The target is a protein from Hyphomicrobiales bacteria annotated as Integron, and the sequence used here may be just one domain of it.

Target sequence: MPSSKNWIALSFVFAALVCQEEAAAQSYIDVPVMVGGSSDYDACWGYGQVIGLDPNGDGFLSVRSGPGGRQFSEISRVFNGQVVAICDESGPWLAVVYEPGHDLTQCGVSTSWPIRQPYTGPCRYGWVHSRYVHIIAG

The site combines strand residues, including Trp45, Ile86, Asp88, Glu89 and His134 to Ala137, with a loop running from Asp40 to Cys44. Arg116 and the terminal Gly138 also belong to it. The binder is a helical minibinder of 65 residues.

Starting binder: MSEEERARMWEEFMRRAKEHIAENGKLPKDDFEALFAKVAREFGVDPDDAQLKMRFKKEFRKLMQ

Predicted structure:
């Protein structure tokens, strides 16, 4: 009587699904950019444009992690011509949402966010001094 | 316009905004904009003044939220 052979095929299929995650939206902030709180109004108040920076100096406006200078970290820089959505304020500081350049439609703040909450959309956010921000839409 | 005239414009806007809310339950965005434009014209202000409109909108939303 022939002996039966049992083989154990150990097929370890390592499906290495290399998913390159898209760069996440900004996560670091000390004081959140609060948006929304009404179903009847847009998430932010209006729009400003950065103007009046000295192109011969440093030529930038600091984006801070909170509403202040040295008390908070510089988390980004913006330049003349940058458009920002204006969503909150604290003294002379504006809480803004922006994407580099002039097109903020992907930021989602021109629609209502019924619950007032920290901005969690795909755009950048932070605090800028109002001195160099000209209001272009209210 | 002077700060005194702006304050008078703000008081009149808020008086009408409160009347509108009393009658209709809320002042949504389109009604806010129409009211702002009407009051602005009565005070000799450009009804499309972006800075003043945003100032009124933020103060209104802070008070009435």
């Amino acid at each position: 009587m022939p002996s039966s052979k049992n083989w154990i095929a150990l097929s370890f299929v390592f499906a290495a699904l290399v998913c390159q995650e898209e760069a996440a939206a900004q996560s670091y902030i000390d004081v959140p950019v609060m948006v929304g709180g009404s179903s009847d109004y847009d998430a932010c108040w209006g729009y400003g444009q950065v103007i009046g920076l000295d192109p011969n100096g440093d030529g930038f406006l600091s984006v801070r992690s909170g509403p202040g200078g040295r008390q908070f970290s510089e988390i980004s820089r913006v330049f003349n011509g940058q458009v920002v959505a204006i969503c909150d304020e604290s003294g002379p500081w504006l809480a803004v949402v922006y994407e580099p350049g002039h097109d903020l439609t992907q930021c989602g703040v021109s629609t209502s966010w019924p619950i007032r909450q920290p901005y969690t959309g795909p755009c950048r956010y932070g605090w800028v001094h109002s001195r160099y921000v000209h209001i272009i839409a209210g | 316009m002077s700060e005194e005239e702006r304050a008078r414009m703000w008081e009149e806007f808020m008086r009408r905004a409160k009347e509108h809310i009393a009658e209709n339950g809320k002042l949504p965005k389109d009604d806010f904009e129409a009211l702002f434009a009407k009051v602005a014209r009565e005070f000799g202000v450009d009804p499309d003044d972006a800075q003043l409109k945003m100032r009124f909108k933020k103060e209104f939303r802070k008070l009435m939220q």

All structures and effects on binding come from computation, and none has been measured. Each variant makes one swap in the current lead, which at first is the starting binder.

## Variant 1: Leu27Trp

Binder Leu27 sits in a loop and hydrogen-bonds through its backbone to target Tyr41. Which way does predicted binding move with Leu27Trp?

Result: Sharply downward. The model no longer places the binder reliably on the target. The bulky indole may be too large for the loop to hold the shape that presents its backbone to Tyr41.

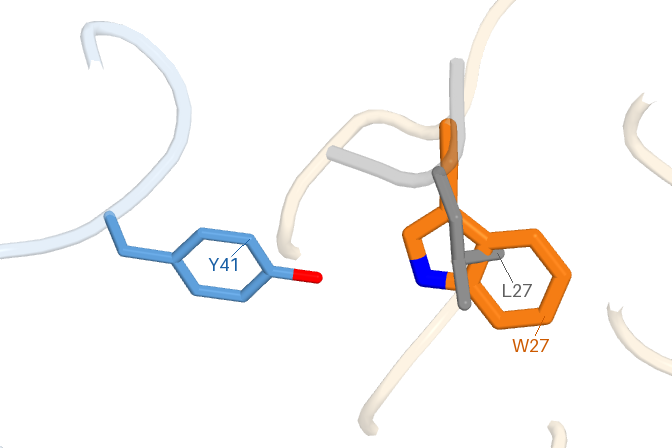
Leu27Trp near target Tyr41, with the old side chain in gray, the new one in orange and the target in blue. These views use one predicted model apiece and draw its polar contacts as dashes; some don't hold up in repeat predictions, and the text doesn't count them.

## Variant 2: Phe60Gln

Phe60, in the binder's third helix, rests against target Tyr41. Is Phe60Gln a predicted upgrade over the current lead?

Result: No, it is a large downgrade, with no dependable bound arrangement. A polar amide is probably a poor substitute for a hydrophobic ring that can both meet Tyr41 and support the binder's own helices.

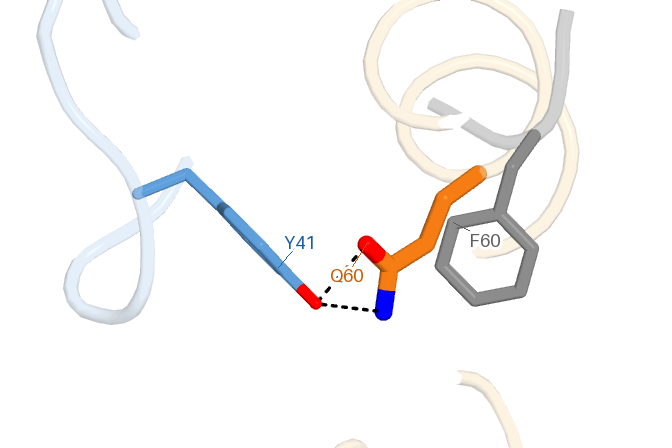
Phe60Gln beside target Tyr41.

## Variant 3: Leu27Val

Leu27Val returns to the binder loop residue whose backbone bonds to target Tyr41. Does the model make it a gain, a loss or neutral for binding?

Result: A gain, and this variant becomes the current lead. The backbone hydrogen bond persists and no new contact explains the improvement. Taken with the tryptophan result, it suggests that a compact, beta-branched side chain holds this loop in a more suitable shape.

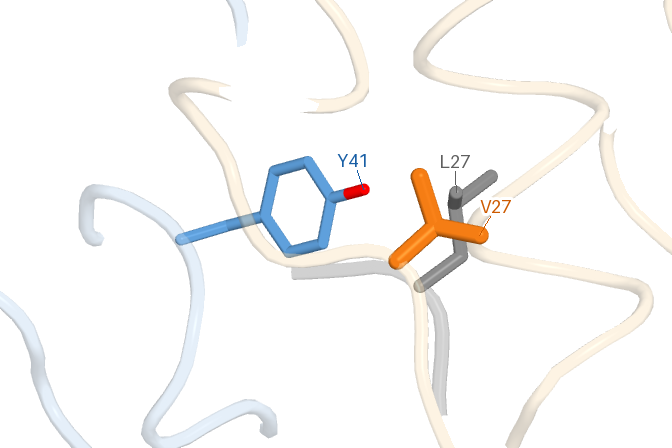
Leu27Val beside target Tyr41.

## Variant 4: Ala34Lys

Ala34, in the binder's second helix, has no lasting contact with the target. Is Ala34Lys expected to help or hurt binding?

Result: Neither, and alanine stays. The lysine also makes no lasting contact, so its positive charge is probably too far from the site's acidic residues to matter.

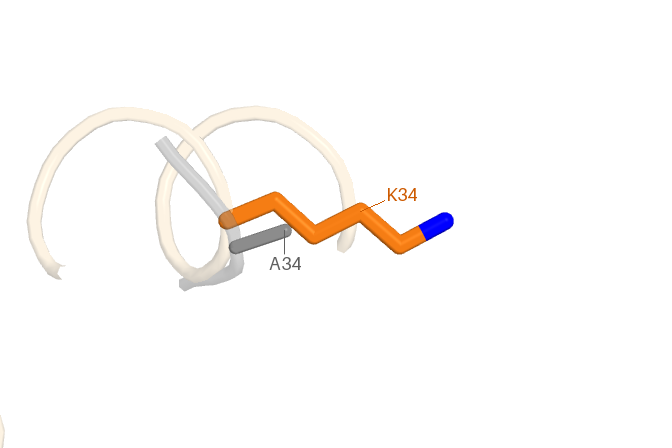
Ala34Lys, with no target residue close enough to be drawn.

## Variant 5: Lys26Val

Binder loop residue Lys26 lies against target Asp40 and forms a salt bridge with it. Does computed binding rise after Lys26Val?

Result: No, it falls steeply. Valine only grazes Asp40, and the salt bridge is gone. The position seems to need the reach and positive charge that let lysine pair with a carboxylate.

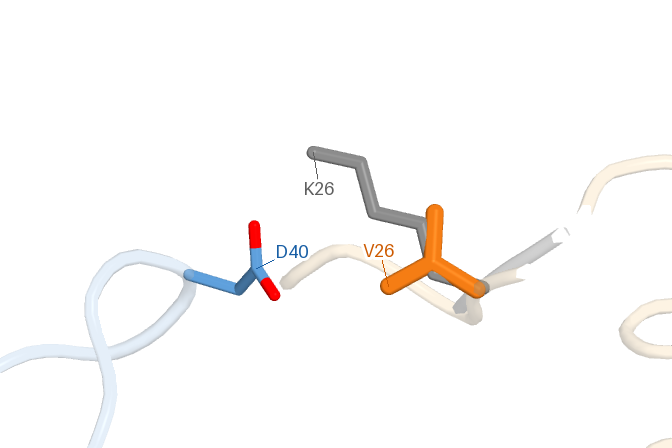
Lys26Val beside target Asp40.

## Variant 6: Lys29Val

Lys29, in the binder's second helix, makes a backbone-to-backbone hydrogen bond with target Asp40, leans on Tyr41 and forms a salt bridge with Asp42. Going by predicted binding, is Lys29Val one to keep or toss?

Result: Toss; binding is predicted to worsen greatly. Valine still meets Tyr41, but both the salt bridge and the backbone bond disappear. Losing the latter suggests that the swap shifts the main chain as well as removing a charge.

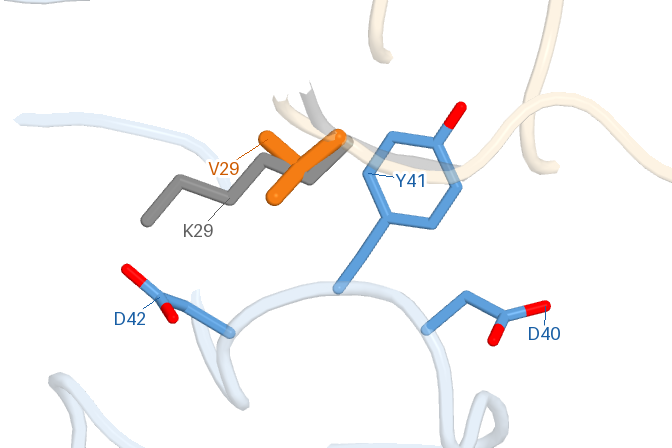
Lys29Val with target Asp40, Tyr41 and Asp42.

## Variant 7: Ala50Gly

Ala50, in the binder's third helix, nestles against target Ile135, Ile136 and Ala137. In which direction does Ala50Gly move modeled binding?

Result: Far downward. Glycine merely brushes Ile135, Ala137 and Gly138. Removing the methyl group takes away a close nonpolar fit against the strand, and glycine's flexibility may also weaken the helix.

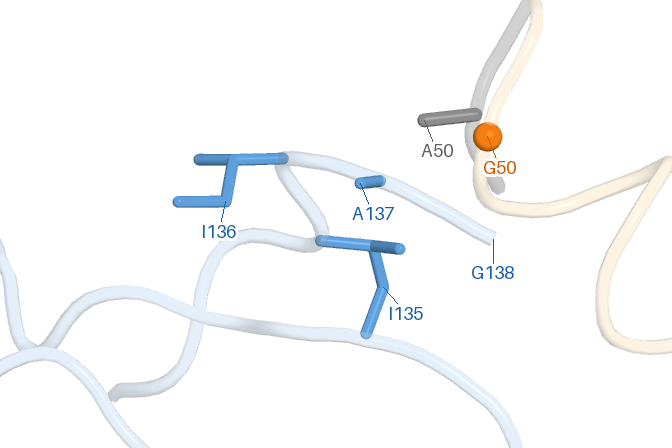
Ala50Gly with target Ile135, Ile136, Ala137 and Gly138.

## Variant 8: Phe32Lys

Phe32, in the binder's second helix, presses on target Tyr41. Does the model rate Phe32Lys an upgrade for binding?

Result: No, it is a severe downgrade, and the binder's position on the target becomes uncertain. A flexible, charged chain probably cannot replace the nonpolar face that phenylalanine offers the tyrosine ring.

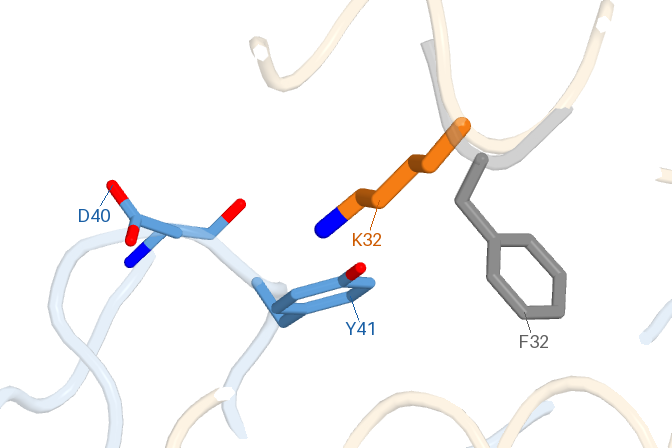
Phe32Lys laid onto the earlier design's pose, with target Asp40 and Tyr41.

## Variant 9: Pro28Arg

Binder Pro28 lies in the loop just before the second helix and touches target Asp40. Is Pro28Arg a predicted gain, a loss or neutral?

Result: A loss. Arginine forms no salt bridge with Asp40 and only skims Tyr41. Binder Arg61 gains contact with target Trp45, but binder Lys29 loses its backbone bond to Asp40 and binder Lys57 leaves Tyr41. Proline's rigidity probably helps line up the neighboring backbone.

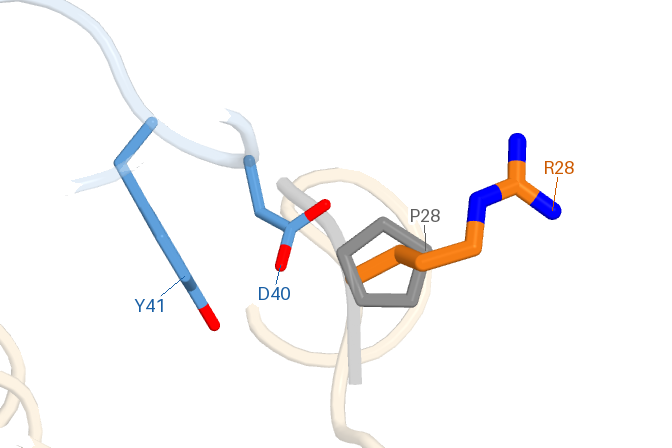
Pro28Arg with target Asp40 and Tyr41.

## Variant 10: Arg61Tyr

Arg61, in the binder's third helix, lies along target Tyr41 and hydrogen-bonds to the backbone of Asp42. Does Arg61Tyr help or hurt binding in the model?

Result: It hurts. The new ring meets target Tyr41 and Trp45, but the bond to Asp42 is lost. Binder Lys57 trades Tyr41 for Trp45, and binder Lys29 also loses its contact with Tyr41. Aromatic packing apparently cannot make up for arginine's hydrogen bonding and the disturbance to its neighbors.

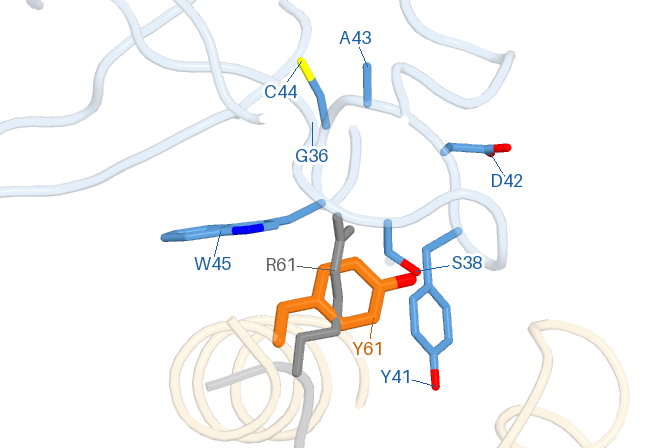
Arg61Tyr with nearby target residues, including Tyr41, Asp42, Cys44 and Trp45.

## Variant 11: Lys53Arg

Lys53, in the binder's third helix, touches target Gly138. Is binding expected to rise after Lys53Arg?

Result: No, it stays about flat, and lysine is retained. Arginine keeps the contact and adds a hydrogen bond to the Gly138 backbone, while binder Ala50 slips off target Ile135 and Ile136. These changes may offset each other, or an exposed bond at the chain's end may be worth little.

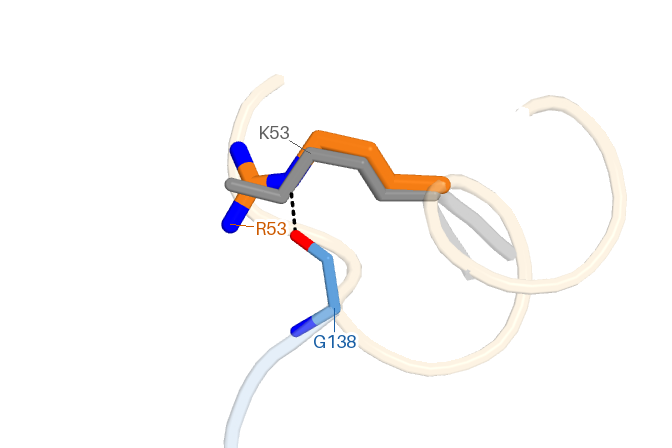
Lys53Arg beside target Gly138.

## Variant 12: Met54Phe

Met54, in the binder's third helix, fits against target Trp45, Ile86, Ile135 and Gly138. On computed binding, should Met54Phe be kept or tossed?

Result: Kept; predicted binding improves, and this variant is now the current lead. Phenylalanine retains those partners and also reaches target Gly46. Binder Lys57 now lies against Gly138, and binder Arg61 gains contact with Trp45 and a hydrogen bond to the Cys44 backbone, although binder Ala50 loses Ile135. A broad, rigid ring probably fills this hydrophobic patch better than methionine and helps seat the helix.

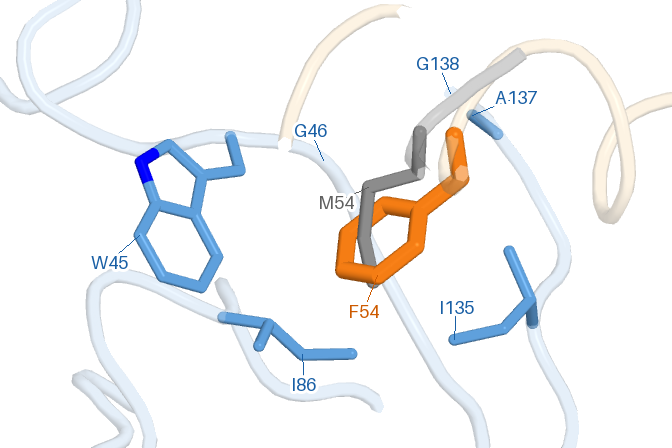
Met54Phe with target Trp45, Gly46, Ile86, Ile135, Ala137 and Gly138.

## Variant 13: Phe32Tyr

Phe32Tyr adds a hydroxyl to the second-helix ring that sits against target Tyr41. Which way does predicted binding go?

Result: Steeply downward, with no trustworthy placement of the binder. Since lysine also fares badly here, the position may be a snug, nonpolar space with no room or partner for a polar group. Being aromatic is apparently not enough.

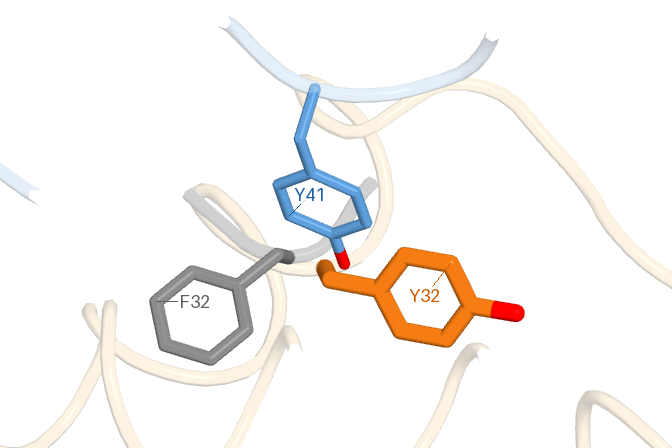
Phe32Tyr laid onto the earlier design's pose, with target Tyr41.

## Variant 14: Phe60Lys

In the current lead, binder Phe60 makes only glancing contact with target Tyr41. Is Phe60Lys an upgrade in modeled binding?

Result: No, it is a major downgrade, and the model cannot settle on how the two proteins meet. So slight a contact hardly explains this. With glutamine also faring badly, the likelier reason is that Phe60 supports the binder's hydrophobic core and so the shape of its binding face.

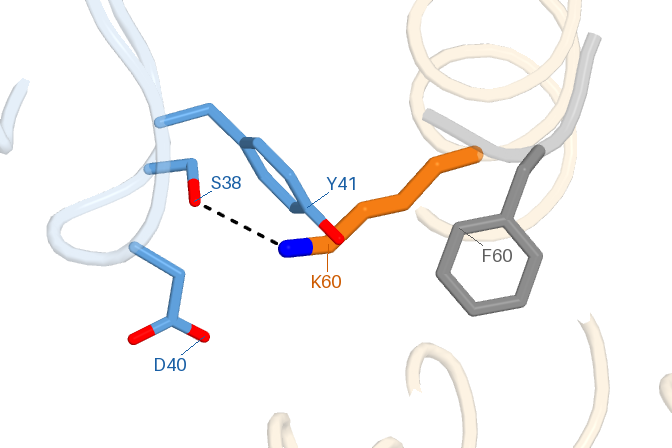
Phe60Lys with target Ser38, Asp40 and Tyr41.

## Variant 15: Lys57Ser

Lys57, in the binder's third helix, now rests on target Gly138 and hydrogen-bonds to its backbone. For predicted binding, does Lys57Ser count as a gain, a loss or neutral?

Result: A loss. Serine gives up Gly138 and only brushes target Trp45, while binder Ala50 loses contact with target Ala137. Serine can donate a hydrogen bond but is probably too short to reach the end of the target chain.

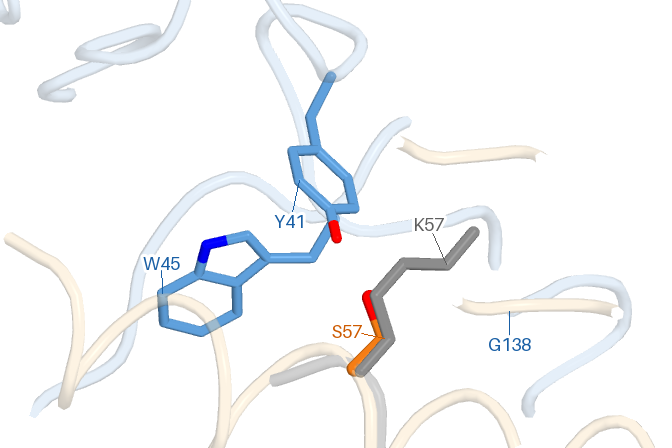
Lys57Ser with target Tyr41, Trp45 and Gly138.

## Variant 16: Gln65Arg

Gln65, the binder's last residue, lies just past the third helix and lightly touches target Arg116. Is Gln65Arg predicted to help or hurt binding?

Result: It helps, and this variant takes over as the current lead. Arginine forms a salt bridge with target Asp88 and lies against Arg116. That brings like charges close together, but the pairing with Asp88 and the added packing appear to outweigh the repulsion.

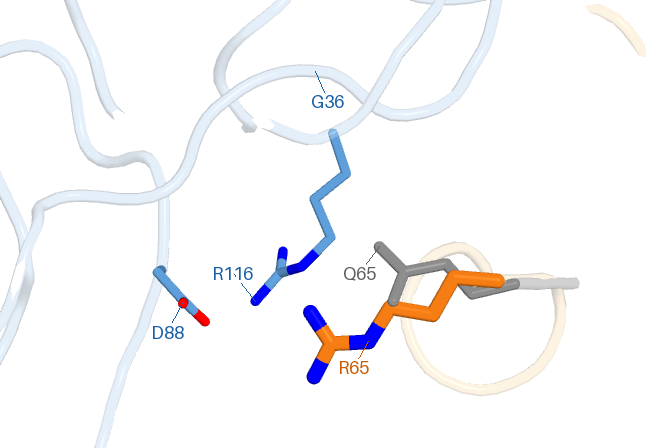
Gln65Arg with target Gly36, Asp88 and Arg116.

## Variant 17: Gln51Lys

Gln51, in the binder's third helix, leans on target Ile135. Does computed binding rise with Gln51Lys?

Result: No, it stays roughly level, and glutamine is retained. Lysine makes only marginal contact with Ile135 and forms no salt bridge, which suggests that this position contributes little.

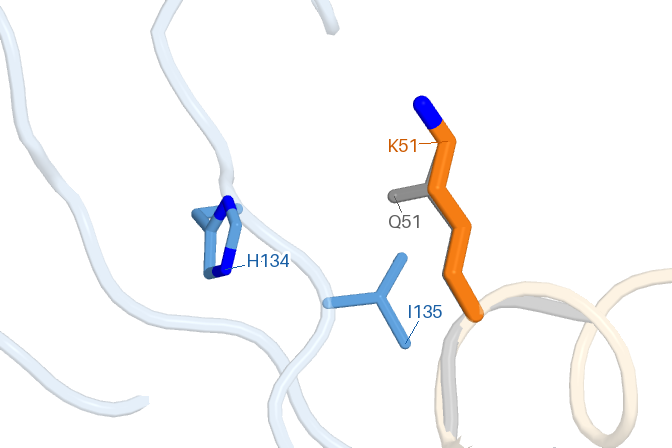
Gln51Lys with target His134 and Ile135.

## What the target wants

The best design overall is Leu27Val/Met54Phe/Gln65Arg. It is predicted to bind far better than the starting binder, and its interface is modeled with confidence.

Final binder: MSEEERARMWEEFMRRAKEHIAENGKVPKDDFEALFAKVAREFGVDPDDAQLKFRFKKEFRKLMR

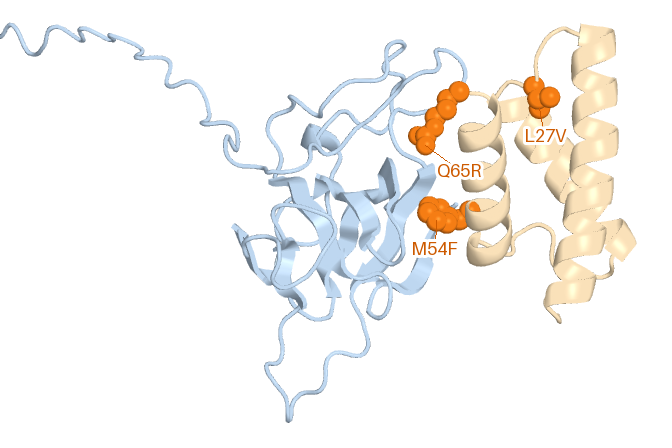
The final complex, with the target in pale blue, the binder in pale orange and the side chains that differ from the start as orange spheres.

At the target's Asp40 to Asp42 loop, the predictions favor long, positive side chains on a well-shaped backbone. Binder Lys26 and Lys29 pair with the two aspartates, while compact Val27 and rigid Pro28 appear to position the backbone hydrogen bonds. Around target Tyr41, they favor phenylalanine at binder positions 32 and 60, the latter probably for structural reasons.

Along the third helix, the predictions favor an aromatic ring at binder position 54 for the patch formed by target Trp45, Ile86 and Ile135, with alanine at 50 against the strand. Binder Lys57 and Arg61 supply long hydrogen-bond donors that reach the target's backbone, and Arg65 pairs with target Asp88. Binder Lys58 and Lys62 form salt bridges with target Glu89, though no variant tests their worth.

The predictions argue against tryptophan at binder position 27, polar groups at 32 or 60, glycine at 50, shortening the lysines at 26, 29 or 57, and trading Pro28 for arginine or Arg61 for tyrosine. Positions 34, 51 and 53 tolerate the swaps tried without a predicted gain. Added positive charge is favored only where it finds an acidic partner.